# Changing a nanobody against a YbaK-domain protein

The target is a YbaK/aminoacyl-tRNA synthetase-associated domain-containing protein from Limosilactobacillus. Its site combines loops with parts of helices and strands, presenting nonpolar side chains, lysines and exposed backbone.

Target sequence: MTLKFVPFNEHPEYAGKKMQDYLREHQLDSLIKIAKISPDQANGGQVAKAANIDPKKELNCLVLTGKGHGVVKYAAVLVPFQKKINTGSVLKHAMEVHRESFADLKWVTKVTDMEYGSIGPVGLPEDWKLLIDSGIKDLDEVIFGSGRVDSKMLAPVSVFDKVPNVQFVDGLAK

Starting nanobody (the binder): QVQLVETGGGLVQPGGSLRLSCTASGFTVRDYMMTWYRQAPGKQRELVAVIFSGVDQANYTDSVRGRFTISRDNTKNMVYLQMNSLKPEDTAVYYCNVLGRKSWGQGTQVTVSS

Numbering is sequential along each chain, not by an antibody scheme. All structures and binding outcomes here are computed, not measured. Each mutant is built on and compared with the running best, initially the starting nanobody.

## D to E at position 56, N to R at position 59

In the binder's CDR2, D56 grazes target K84, while N59 packs against target F102 and L105 and hydrogen-bonds to the backbone of A103. Predicted binding drops sharply, and no reliable pose emerges. Arginine may be too long for this spot, though either change could be responsible.

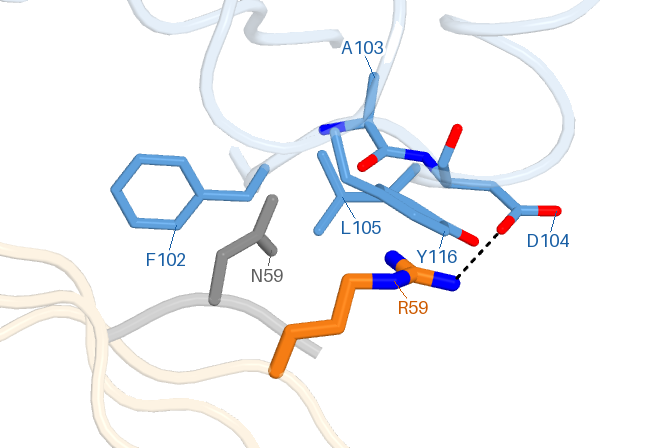
N to R at position 59 near target F102, A103 and L105, with the old side chain gray, the new one orange and target residues blue. Only one of the repeated predictions is pictured each time, with dashes for its possible hydrogen bonds; a bond that most other predictions lack is treated as absent in the text.

## Q to T at position 57, R to G at position 101

Binder Q57, in CDR2, rests against target K84, I85 and F102 and hydrogen-bonds to the I85 backbone. R101, in CDR3, brushes target D40. The effect on modelled binding is strongly negative, with no dependable placement. Threonine may fall short of I85, but the loss of arginine could also matter.

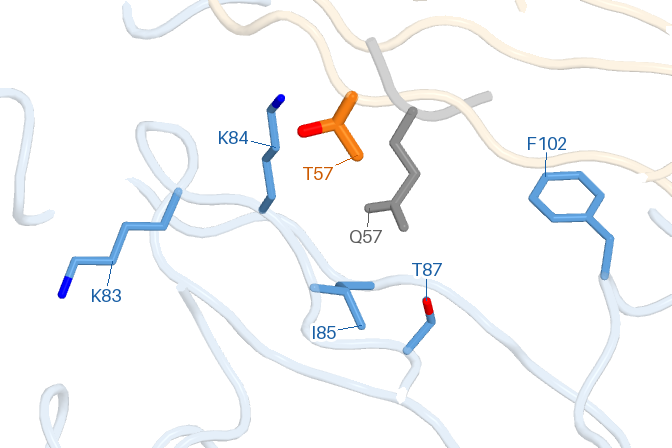
Q to T at position 57 near target K84, I85 and F102.

## D to F at position 31, V to M at position 50

Binder D31, in CDR1, hydrogen-bonds through its backbone to target Q46. V50, in CDR2, sits against target L105 and Y116. The prediction flags a possible large affinity loss and gives no trustworthy pose. Both replacements are bulkier, so either might crowd the interface.

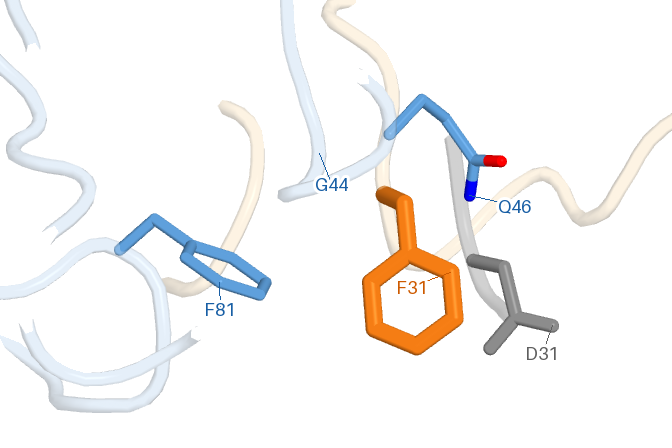
D to F at position 31 near target G44, Q46 and F81.

## D to E at position 31, L to I at position 99

Binder D31 has its backbone bond to target Q46. L99, in CDR3, lies against target Y116 and G117, and its backbone bonds to N43. This variant is predicted to bind more strongly and becomes the running best.

E31 only skims target N43, G44 and Q46, while I99 keeps the packing without the backbone bond. These contacts do not explain the gain, and neither change can be credited alone.

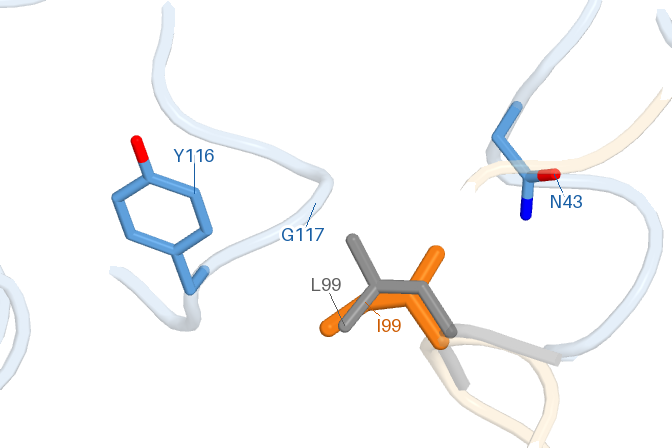
L to I at position 99 near target N43, Y116 and G117.

## E to N at position 31, I to L at position 99

Binder E31 lightly touches target N43, G44 and Q46, and I99 meets Y116 and G117. Computed binding falls steeply, leaving no convincing pose. Leucine worked in the starting complex, which casts suspicion on N31 or the combination.

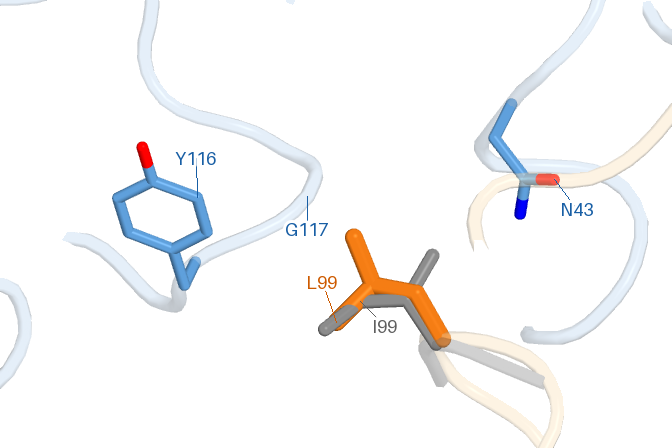
I to L at position 99, laid onto the earlier design's pose, near target N43, Y116 and G117.

## I to W at position 99

Binder I99 nestles against target Y116 and G117. The predicted effect of tryptophan is strongly negative, and the binder cannot be placed reliably. A space that accepts isoleucine or leucine probably lacks room for a rigid double ring.

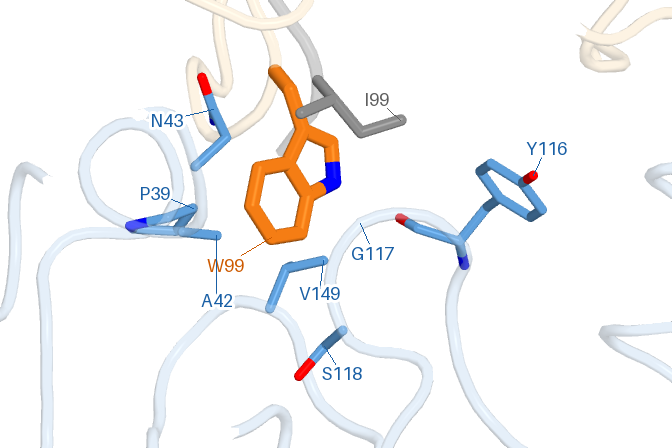
I to W at position 99, laid onto the earlier design's pose, near target N43, Y116 and G117.

## E to D at position 31, G to E at position 54

Binder E31 skims target N43, G44 and Q46, while G54, in CDR2, has no consistent contact. The model flags a possible large loss of affinity.

D31 grazes target Q46 and F81, E54 grazes Q82, and binder T61 loses its packing against L105. Replacing glycine may restrict the loop, but its effect cannot be separated from the return to aspartate.

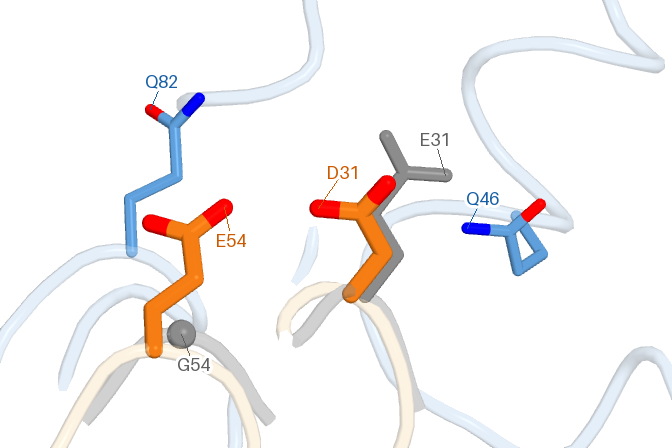
E to D at position 31 and G to E at position 54, with target Q46 and Q82.

## Y to G at position 32, F to K at position 52

Binder Y32, in CDR1, leans on target N43 and Q46, and F52, in CDR2, on L62 and Y116. The modelled bond with the target is stronger in this mutant, which becomes the running best.

G32 only brushes target N43. K52 packs against N60 and hydrogen-bonds to it and to the K83 backbone. Lysine's amine plausibly satisfies polar groups that phenylalanine cannot, although removing the tyrosine may also contribute.

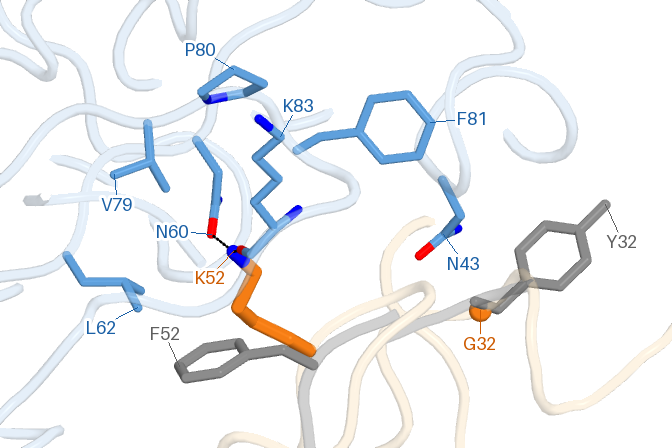
F to K at position 52 and Y to G at position 32, with target N43, N60, L62 and K83.

## N to R at position 59, G to Q at position 100

Binder N59 contacts target F102 and L105 and hydrogen-bonds to Y116 and the A103 backbone. G100, in CDR3, lies lightly against target P39 and A42. Predicted binding decreases greatly, with no credible pose. Both mutants carrying R59 fare badly, suggesting that a compact amide fits better, but neither isolates that change.

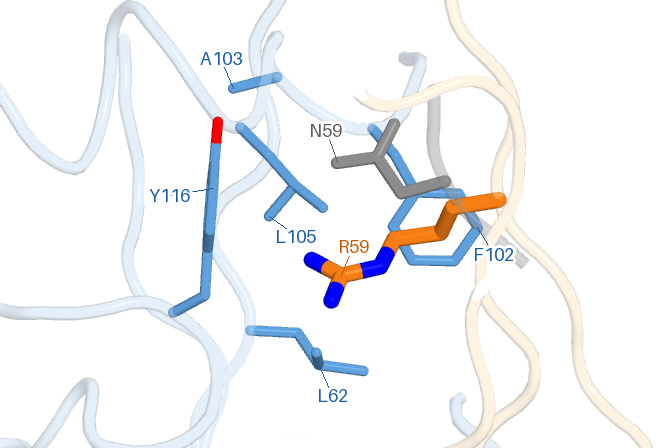
N to R at position 59 near target F102, A103, L105 and Y116.

## G to N at position 100

Binder G100 makes only glancing contact with target P39 and A42. The effect of asparagine on computed binding is negative.

N100 packs against target P39, A42, V149 and D150 and hydrogen-bonds to the V149 backbone. However, binder I99 loses the backbone bond to N43 that it has in the running best. The added contacts may come at the cost of displacing CDR3.

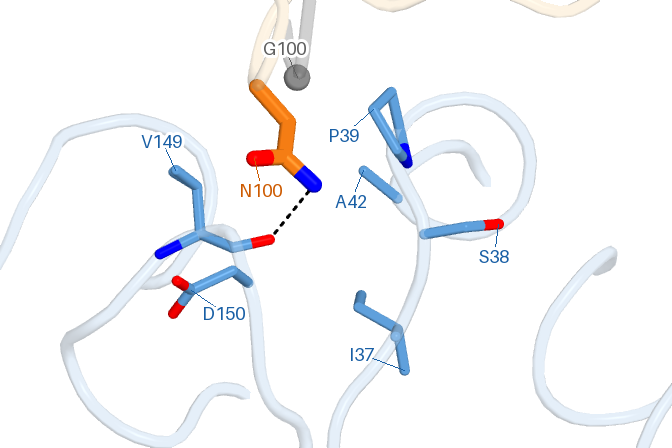
G to N at position 100 near target P39, A42, V149 and D150.

## Q to N at position 57

Binder Q57 spans target K84, I85 and F102, bonding to the I85 backbone. The prediction flags a possible large affinity loss, without a reliable pose. Asparagine keeps the amide but is one carbon shorter, so reach probably matters.

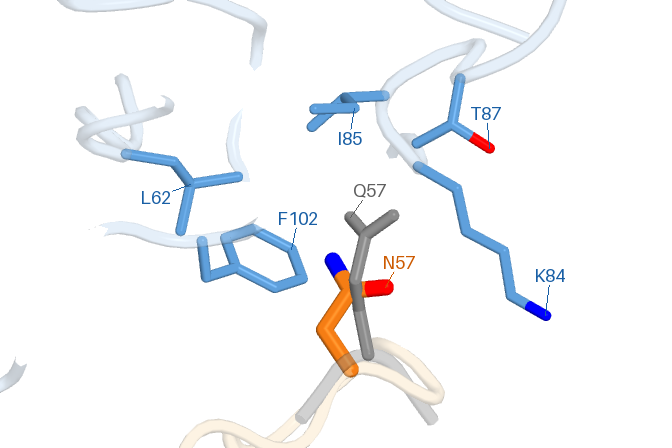
Q to N at position 57 near target K84, I85 and F102.

## Q to E at position 57

Here binder Q57, with those same contacts, trades its amide for an acid of similar length. The predicted bond with the target is far weaker than in the running best.

E57 still touches target K84 and F102 and bonds to the I85 backbone, but it stops packing against I85, and binder K52 loses its hydrogen bond to N60. The charge may be costly to bury, despite the nearby lysines. Together, the variants suggest that both length and a neutral amide count.

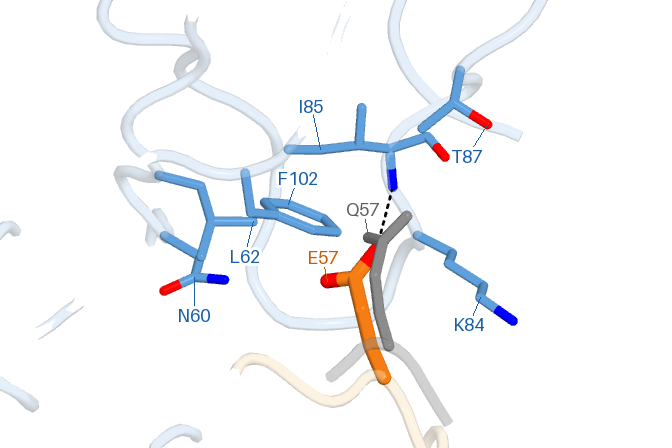
Q to E at position 57 near target N60, K84, I85 and F102.

## G to T at position 100

Binder G100 sits just within reach of target P39 and A42. With threonine, modelled binding shows a large decrease.

T100 merely grazes target P39, A42, N43 and V149. Binder S53 gains packing against F81, but binder M33 and I99 both lose their backbone bonds to N43. As with asparagine, a side chain here seems to disturb the fit around N43.

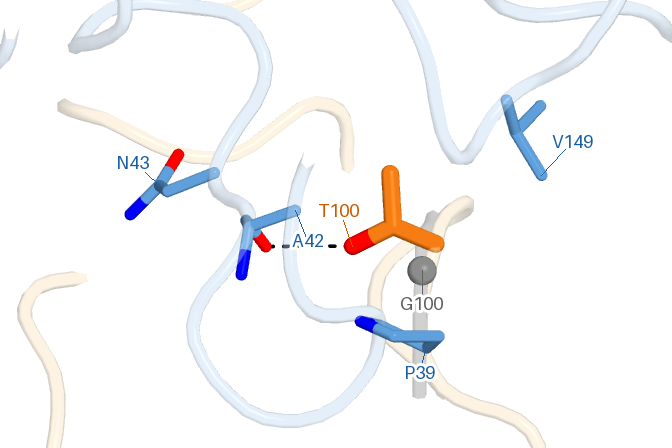
G to T at position 100 near target P39, A42, N43 and V149.

## K to H at position 52, S to G at position 53

Binder K52 hydrogen-bonds to target N60 and the K83 backbone, while its neighbor S53 brushes N43, G44 and F81. The predicted effect on binding is roughly neutral, and the running best stays.

H52 bonds to target N60 and Y116 and packs against L62. G53 makes no lasting contact, and binder Q57 loses its packing against I85. Gains and losses may cancel, with histidine preserving the polar link to N60.

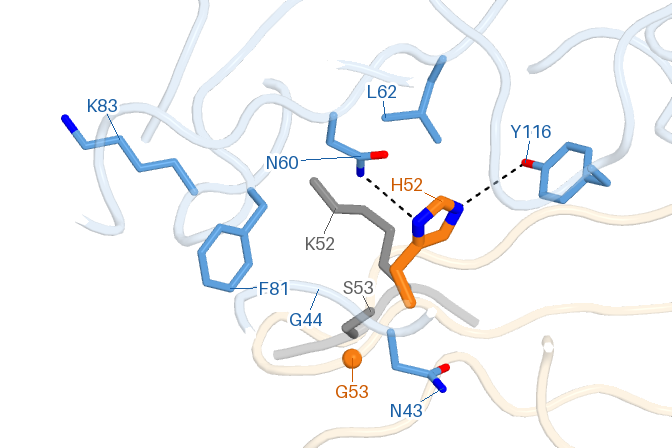
K to H at position 52 and S to G at position 53, with target N43, N60, L62 and Y116.

## M to W at position 33

Binder M33, in CDR1, touches target G117 and bonds through its backbone to N43. The model flags a possible affinity gain, and this mutant becomes the running best.

W33 keeps the backbone bond and packs against target N43, N60, L62, Y116 and G117. Its broad ring probably fills space that methionine leaves open.

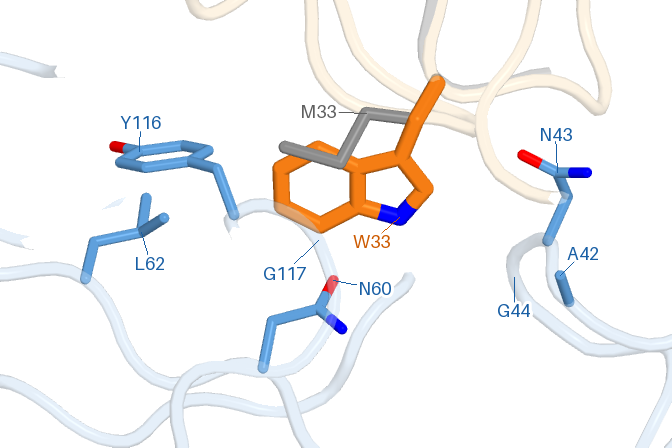
M to W at position 33 near target N43, N60, L62, Y116 and G117.

## What this target wants from a binder

The best design overall carries E31, G32, W33, K52 and I99. Its interface is confidently modelled, and it is predicted to bind far better than the start.

Final nanobody: QVQLVETGGGLVQPGGSLRLSCTASGFTVREGWMTWYRQAPGKQRELVAVIKSGVDQANYTDSVRGRFTISRDNTKNMVYLQMNSLKPEDTAVYYCNVIGRKSWGQGTQVTVSS

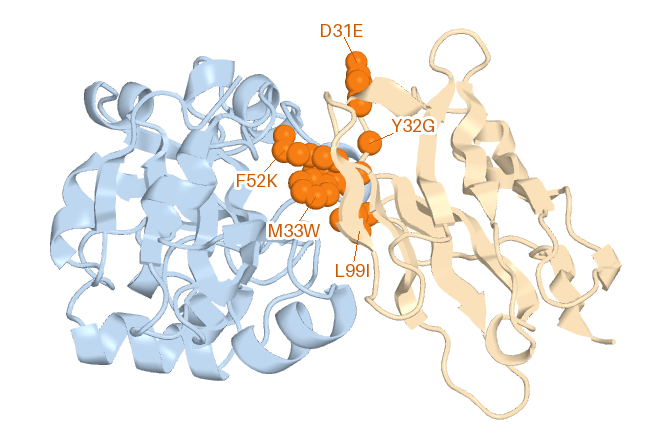
The final complex, with the target pale blue, the binder pale orange and side chains that differ from the start as orange spheres.

The predictions favor a large aromatic at binder position 33, against target L62, Y116 and G117, and a hydrogen-bonding side chain at 52, facing N60. They favor glutamine at 57 to reach I85, a medium aliphatic residue at 99 and glycine at 100, with the backbones of 33 and 99 bonded to target N43. Support for E31, G32, K52 and I99, and for keeping V50 and N59, comes only from paired changes.

The framework also contributes, though it goes untested: binder E46 forms a salt bridge with target K106, L47 packs against L105, and R65 bonds to the F102 backbone.

The predictions disfavor tryptophan at 99, shorter or acidic residues at 57, added side chains at 100 and, less certainly, arginine at 59. Extra bulk appears to help where there is room and the existing hydrogen bonds survive.